# Mutating a minibinder against a Halapricum desulfuricans transcriptional regulator

The target is an HTH-domain transcriptional regulator from Halapricum desulfuricans.

Target sequence: MSETRPEPAPDRDGQGVDRRPLRIDLEIDVGDACPIVEADGPVLEADLHHMDGVCRSDVVTGGEDVSIEQFEQPMGARCLADVFFEHGCVPHVTGTTDDSLLVTIHPPDRSKIPEIVSCVDELGFPARIDRIVSLDDALFGTDPVLCEFGLLTDKQQEALVLAVRHGYYSQPRETTLAELASELGVGKSAVSHRLQAAESKIIRNHVSKSESEER

Starting binder: MKRIEFETEFTKDQKPPLYMLLSLYDKFPELFDDKRIKIKQMLAFRNRKTGKYLVTVDYIEKEQ

Predicted structure:
């Protein structure tokens, strides 16, 4: 049989090719640290490669003429592409805006997304999720929200959880800072600061882009 | 790490992260009652076809 039925490898127990039904579009603020944002013309796409301390990029630019430019720069032990690679993703640069790269990845599952964003932030490049697409169920997601509770101290998370349980964020509010403070055994200003810090950490520029385009 | 998923709706009058927490509490209050539970991540996006938000929550149980 020359047409042996293809084995359904993508959904088998870790054998064969991994299925990647999830596509994530990211915007990564690289500032002036990445030569791709300095390309002469609009960037249409780029491929990133890292080999033993050298980062090489083949960049396709548009304008009146399409051209391909190759950039090389020495890198330390780790670059942006390595973060994606370490999380099982191959990054595809699909364009640039100002000082940001537009990157598409296909992570193995949603749990990798917060980890990737955190690692990219640790390199010094704030990342935002622009879009999520699930190819298996034709889901097209917009207005992504990422809440990284792992950035909270234990005390900050404790305060936030208690505030949620007691209706502090309800409309109308069902508790007071004084009541939360009494239960936590701390002063009202300590509770206020913990909640403000927690809110600042979980309510980031990873939410709707409409807030970033204010007049 | 453990995961739960659910759908929810919320209005434009409040910030989506806070509404995701309120919706999580409404649907899974046991996550808020057990001090061993530490929520690590929530990722949500609006399903364009239904207008609802699909929320994925990752958490761990701390050793006590």
């Amino acid at each position: 049989m020359s047409e042996t039925r293809p084995e359904p490898a993508p959904d088998r127990d870790g054998q064969g090719v991994d299925r990647r039904p999830l596509r994530i579009d990211l915007e990564i603020d690289v500032g002036d640290a990445c030569p791709i944002v300095e390309a002469d013309g609009p960037v249409l796409e780029a491929d990133l490669h890292h080999m033993d301390g050298v980062c090489r990029s083949d960049v396709v630019t548009g304008g009146e003429d399409v051209s391909i430019e190759q950039f090389e720069q020495p890198m330390g032990a780790r670059c942006l592409a390595d973060v994606f690679f370490e999380h099982g993703c191959v990054p595809h640069v699909t364009g640039t805006t100002d000082d940001s790269l537009l990157v598409t990845i296909h992570p193995p599952d949603r749990s990798k997304i917060p980890e990737i964003v955190s690692c990219v932030d640790e390199l010094g490049f704030p990342a935002r999720i622009d879009r999520i697409v699930s190819l298996d169920d034709a889901l097209f997601g917009t207005d992504p929200v990422l809440c990284e509770f792992g950035l909270l101290t234990d005390k900050q998370q404790e305060a936030l959880v208690l505030a949620v349980r007691h209706g502090y964020y309800s409309q109308p509010r069902e508790t007071t800072l004084a009541e939360l403070a009494s239960e936590l055994g701390v002063g009202k200003s300590a509770v206020s600061h913990r909640l403000q810090a927690a809110e600042s950490k979980i309510i980031r520029n990873h939410v709707s882009k409409s807030e970033s385009e204010e007049r | 790490m453990k995961r739960i998923e659910f759908e929810t709706e919320f209005t434009k009058d409040q910030k989506p992260p806070l509404y995701m927490l309120l919706s999580l509490y409404d649907k899974f209050p046991e996550l808020f009652d057990d001090k061993r539970i530490k929520i690590k991540q929530m990722l949500a996006f609006r399903n364009r076809k239904t207008g609802k938000y699909l929320v994925t929550v990752d958490y761990i149980e701390k050793e006590q």

All structures and binding effects here are computed, not measured.

## Gln41Met, Phe45Thr and Arg46Asn

In the binder's second strand, Gln41 and Arg46 only graze the target, while Phe45 rests on the target's Arg110, Ile132 and Pro144. Engineered into the starting design, our first reference, these mutations are predicted to roughly preserve binding. Met41 packs on the target's Pro114 and Leu146, and Thr45 hydrogen-bonds to its Arg110, perhaps offsetting the lost ring. The reference stays.

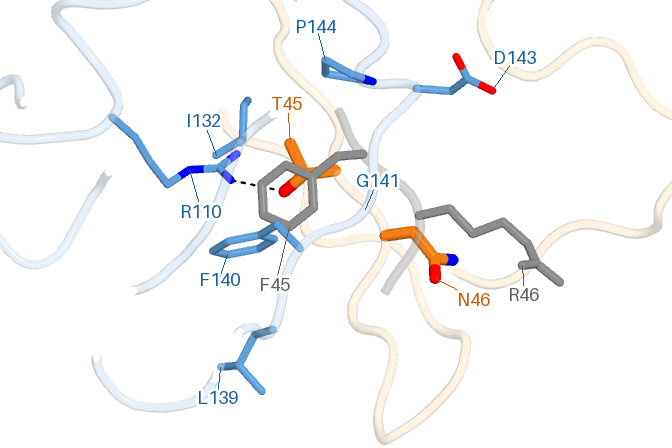
Phe45Thr and Arg46Asn near the target's Arg110, Ile132 and Pro144, with old side chains gray, new ones orange and target residues blue. Only one of the repeated predictions is pictured each time, with dashes for its possible hydrogen bonds; the discussion ignores those that don't recur across predictions.

## Lys38Glu, Met42Val and Ala44Ser

The binder's Lys38 forms a salt bridge with the target's Asp154. Met42 and Ala44 pair their backbones with the target strand at Cys147 and Val145, and Met42 also touches its Phe149. The mutations yield a binder expected to grip far less firmly, and are discarded. No reliable pose emerges, but placing one carboxylate against another at position 38 is a plausible cause.

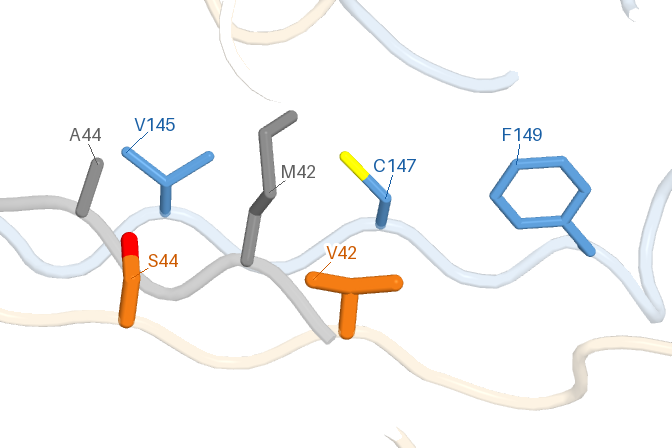
Met42Val and Ala44Ser beside the target's Val145, Cys147 and Phe149.

## Lys15Arg, Leu21Tyr and Phe45His

The binder's loop residue Lys15 touches the target's Ile203, Leu21 in the first helix meets its Phe149, Leu160 and Val164, and Phe45 lies against its Arg110. This variant is predicted to be much looser than the reference, which stands. Its placement is uncertain; a bulky, hydroxyl-bearing tyrosine may fit poorly in leucine's nonpolar site.

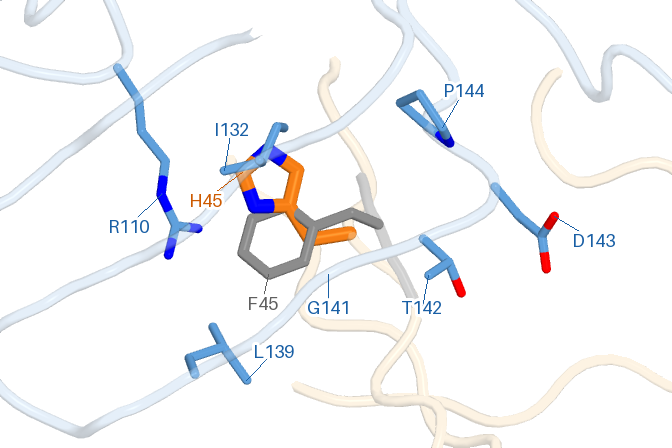
Phe45His, overlaid on the earlier pose, near the target's Arg110, Ile132 and Pro144.

## Leu22Met, Phe32Met and Gln41Arg

The binder's helical residues Leu22 and Phe32 touch the target's Tyr169 and its Val161, Val164 and Arg165, respectively; Gln41 contributes little. The mutations make the computed interaction stronger, and this variant becomes the reference.

Met22 reaches the target's Val164, and Met32 keeps Val161. Arg41 packs on the target's Val117, hydrogen-bonds to its Ala127 backbone and forms a salt bridge with its Glu148. A long, charged side chain seems well matched here, although the methionines may share the credit.

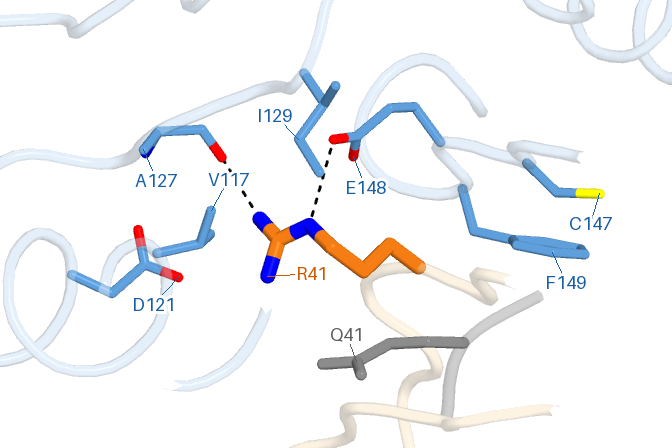
Gln41Arg among the target's Val117, Ala127 and Glu148.

## Leu18Phe, Arg46Tyr and Arg48Gln

The binder's Leu18 touches the target's Tyr169, while Arg46 and Arg48 lie along the target loop from Phe140 to Thr142. Next to the reference, the variant is predicted to bind about equally well, and is not adopted. Phe18 additionally reaches the target's Glu199 and Ile203, Tyr46 keeps Thr142, and Gln48 moves to Leu139. More contact need not mean better recognition.

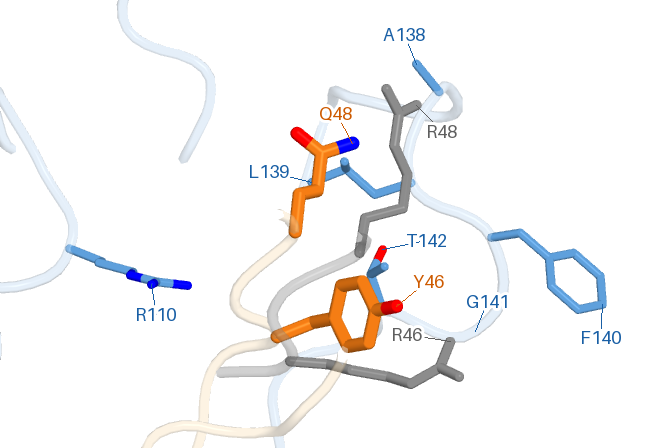
Arg48Gln and Arg46Tyr by the target's Arg110, Leu139 and Thr142.

## Tyr25Phe, Ala44Leu and Arg48Gly

The binder's Tyr25 leans on the target's Arg165, Ala44 pairs with its Val145, and Arg48 covers its Phe140 and Gly141. If these mutations are applied, predicted binding goes down, so the reference stays.

Phe25 shifts to the target's Val161 and Val164, and Gly48 bonds to its Leu139 backbone. Leu44 packs on the target's Val145 while the binder's Met20 loses that contact, suggesting crowding.

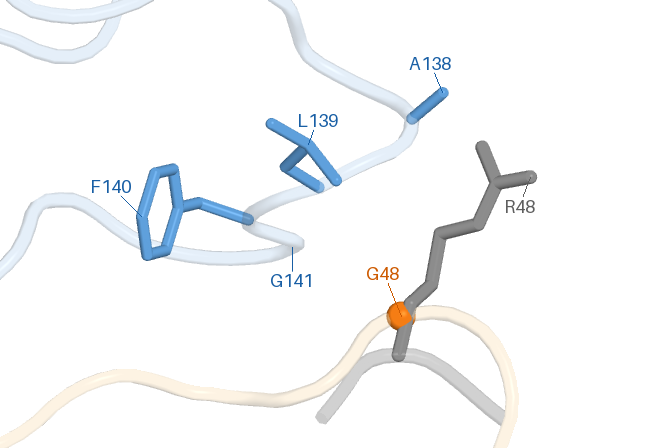
Arg48Gly beside the target's Leu139, Phe140 and Gly141.

## Leu18Met, Leu21Phe and Arg41Lys

The binder's Leu18 and Leu21 meet the target's Tyr169 and its patch around Leu160, while Arg41 engages its Glu148 and Ala127. Engineered into the reference, the mutations loosen modelled binding and are dropped.

The pose shifts. Met18 and Phe21 each widen their contacts, but Lys41 only packs on the target's Leu146. Positive charge alone may not replace arginine's reach and hydrogen bonding, and a ring at position 21 may again be too large.

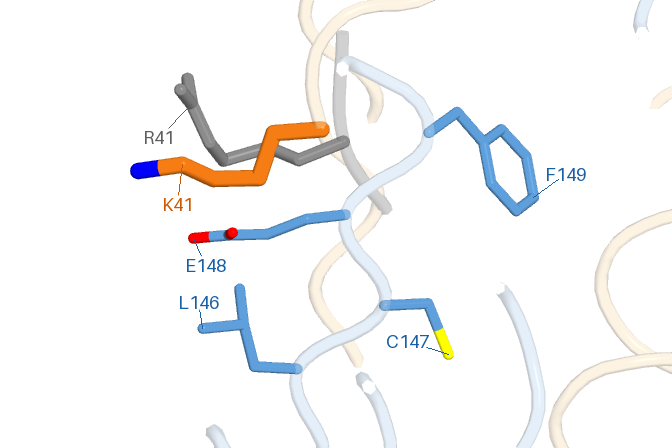
Arg41Lys near the target's Leu146 and Glu148, with the old binder superposed on the new pose.

## Pro16Glu, Arg41Gln and Phe45Lys

The binder's Pro16 touches the target's Val145 and His206, Arg41 bridges to its Glu148, and Phe45 meets its Leu22, Arg110, Ile113 and Pro144. The resulting binder is expected to grip less firmly and is set aside.

In a shifted pose, Glu16 has no steady partner, Gln41 touches only the target's Leu146, and Lys45 lies on its Phe140. New backbone bonds to the target loop apparently cannot repay the lost packing and salt bridge.

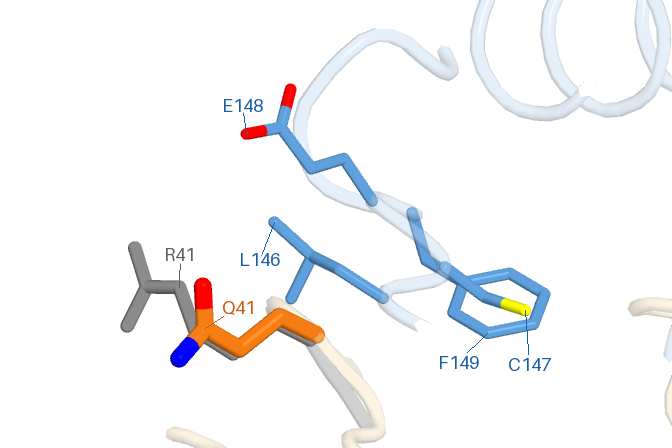
Arg41Gln near the target's Leu146 and Glu148, with the old binder superposed on the new pose.

## Asp33Leu, Arg41Asp and Leu43Gln

The binder's Asp33 and Arg41 form salt bridges with the target's Arg165 and Glu148, and Leu43 packs on its Ile113 and Leu146. The variant is computed to be far looser, leaving the reference unchanged. No dependable complex is found, but each mutation is suspect: one removes a charge, one reverses a charge, and one puts an amide against hydrocarbon.

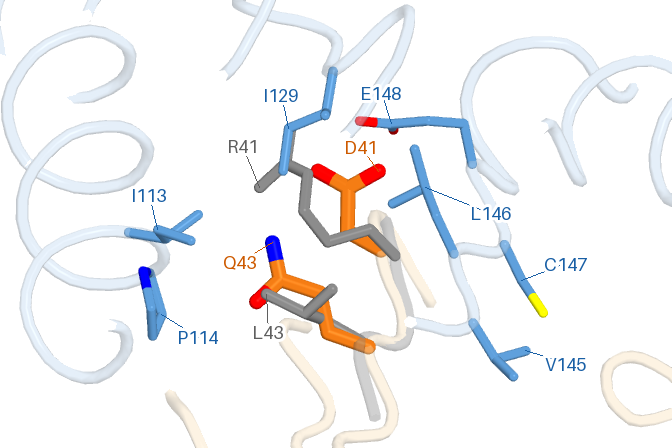
Arg41Asp and Leu43Gln, overlaid on the earlier pose, near the target's Ile113, Leu146 and Glu148.

## Met1Glu, Leu43Asn and Arg46Val

The binder's Met1 touches the target's Asp121, Leu43 its Ile113 and Leu146, and Arg46 its Thr142. These mutations make the predicted interaction much weaker and are rejected. Again the pose is unresolved. Both polar replacements of Leu43 accompany large losses, suggesting a need for a nonpolar side chain, though neither is tested alone.

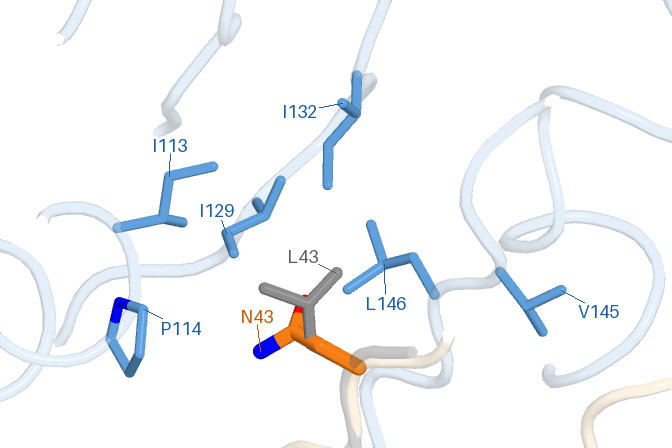
Leu43Asn, overlaid on the earlier pose, near the target's Ile113, Ile132 and Leu146.

## Ile4Val, Tyr25Asn and Lys38Arg

The binder's Ile4 has no steady target contact, Tyr25 touches the target's Arg165, and Lys38 pairs with its Asp154. The variant is predicted to bind better and becomes the reference.

Val4 remains uninvolved, and Arg38 keeps the salt bridge. Asn25 touches the target's Val164 and Arg165, and the binder's Met32 gains both as well. Removing the ring may let the helices settle closer.

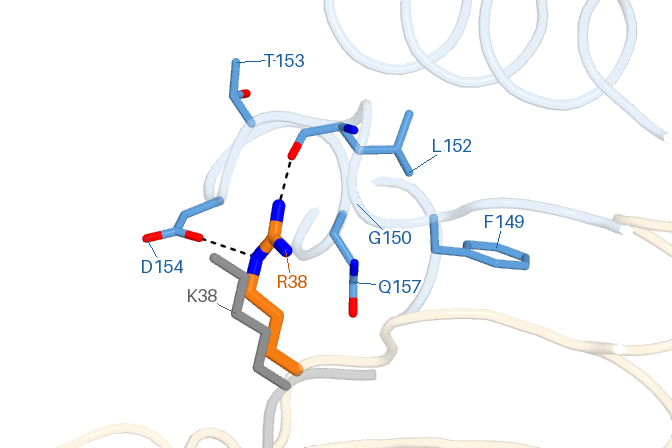
Lys38Arg near the target's Leu152, Asp154 and Gln157.

## Phe45Tyr

The binder's Phe45 sits against the target's Leu22, Arg110, Ile113 and Pro144. With this mutation alone, computed binding goes up, giving a new reference.

Tyr45 keeps the target's Pro144 and now meets its Arg23 and Phe140. A ring with a polar tip may suit this mixed surface, although no hydroxyl hydrogen bond appears to explain the gain.

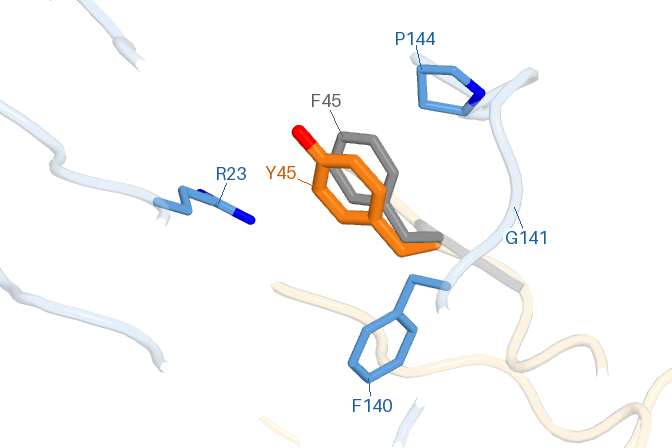
Phe45Tyr near the target's Arg23, Phe140 and Pro144, with the old binder superposed on the new pose.

## Met22Leu

The binder's Met22 packs on the target's Val164 and Tyr169. Restoring leucine is predicted to loosen binding, so methionine stays. Leu22 only brushes those residues, suggesting that a longer, unbranched chain spans the gap better.

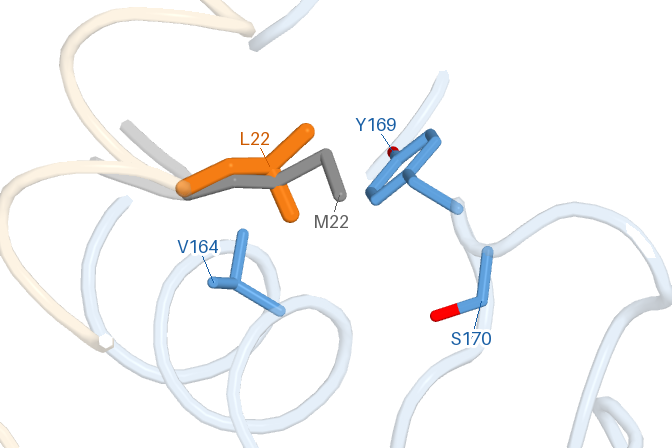
Met22Leu beside the target's Val164, Tyr169 and Ser170.

## Met1Pro

The binder's Met1 now has no lasting target contact. Proline yields a binder expected to grip about as firmly, and the reference is kept. Pro1 also stays clear of the target, consistent with an uninvolved terminus.

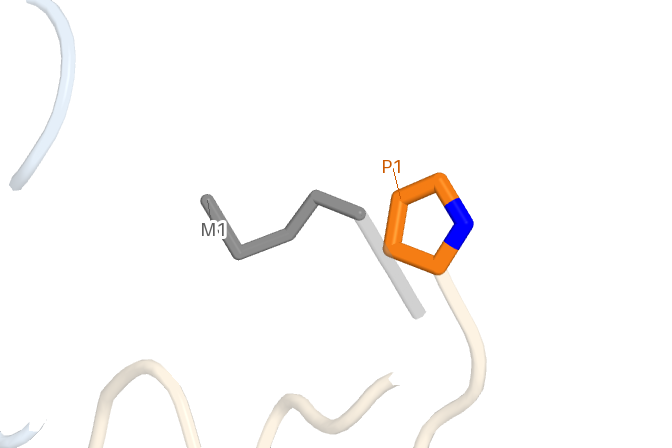
Met1Pro, with no target residue close enough to draw.

## Asp33Glu, Asp58Tyr and Lys62Arg

The binder's Asp33 pairs with the target's Arg165. In the third strand, Asp58 has no steady partner and Lys62 skims the target's Asp154. The variant is predicted to be tighter and becomes the reference.

Tyr58 packs on the target's Pro114, and Arg62 forms a salt bridge with its Asp154. These additions may outweigh Glu33 merely packing on Arg165, but their contributions cannot be separated.

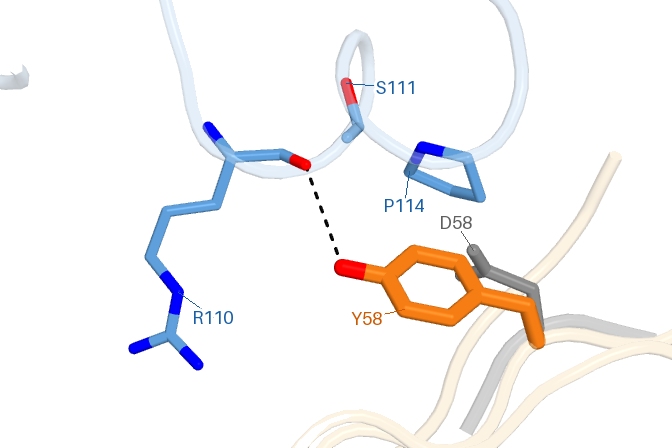
Asp58Tyr near the target's Arg110, Ser111 and Pro114, with the old binder superposed on the new pose.

## The resulting design

This reference is the best overall, with a confidently modelled interface and far better predicted binding than the start. It carries Ile4Val, Leu22Met, Tyr25Asn, Phe32Met, Asp33Glu, Lys38Arg, Gln41Arg, Phe45Tyr, Asp58Tyr and Lys62Arg.

Final binder: MKRVEFETEFTKDQKPPLYMLMSLNDKFPELMEDKRIRIKRMLAYRNRKTGKYLVTVYYIEREQ

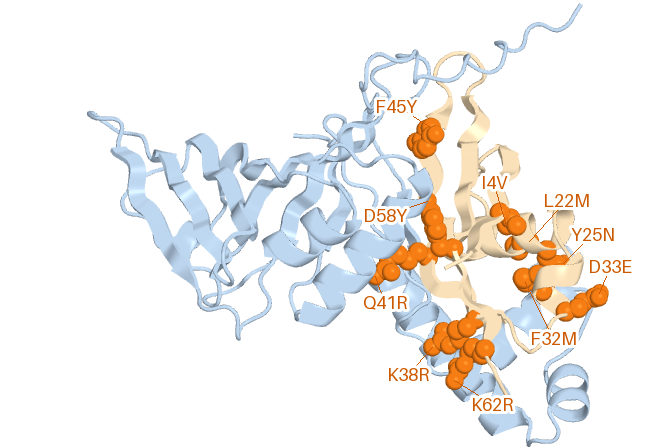
The final complex, with the target pale blue, the binder pale orange and side chains that differ from the start as orange spheres.

## What this target wants

The predictions favor a binder strand, residues 40 to 44, paired with the target's backbone from Val145 to Gly150. Along and beside it, they favor arginine at binder position 41 for the target's Glu148, arginines at 38 and 62 for its Asp154, leucine at 43 for its Leu146, and tyrosines at 45 and 58 for its Phe140 and Pro114.

On the binder's helices, they favor Leu21, Met22, Met32 and a compact Asn25 against the target's surface around Val164. Only Met22 and Tyr45 have their benefit isolated by single mutations; the other preferences are inferred from combinations.

The predictions argue against acidic residues at binder positions 38 and 41, polar ones at 43, rings at 21 and, more tentatively, anything but alanine at 44.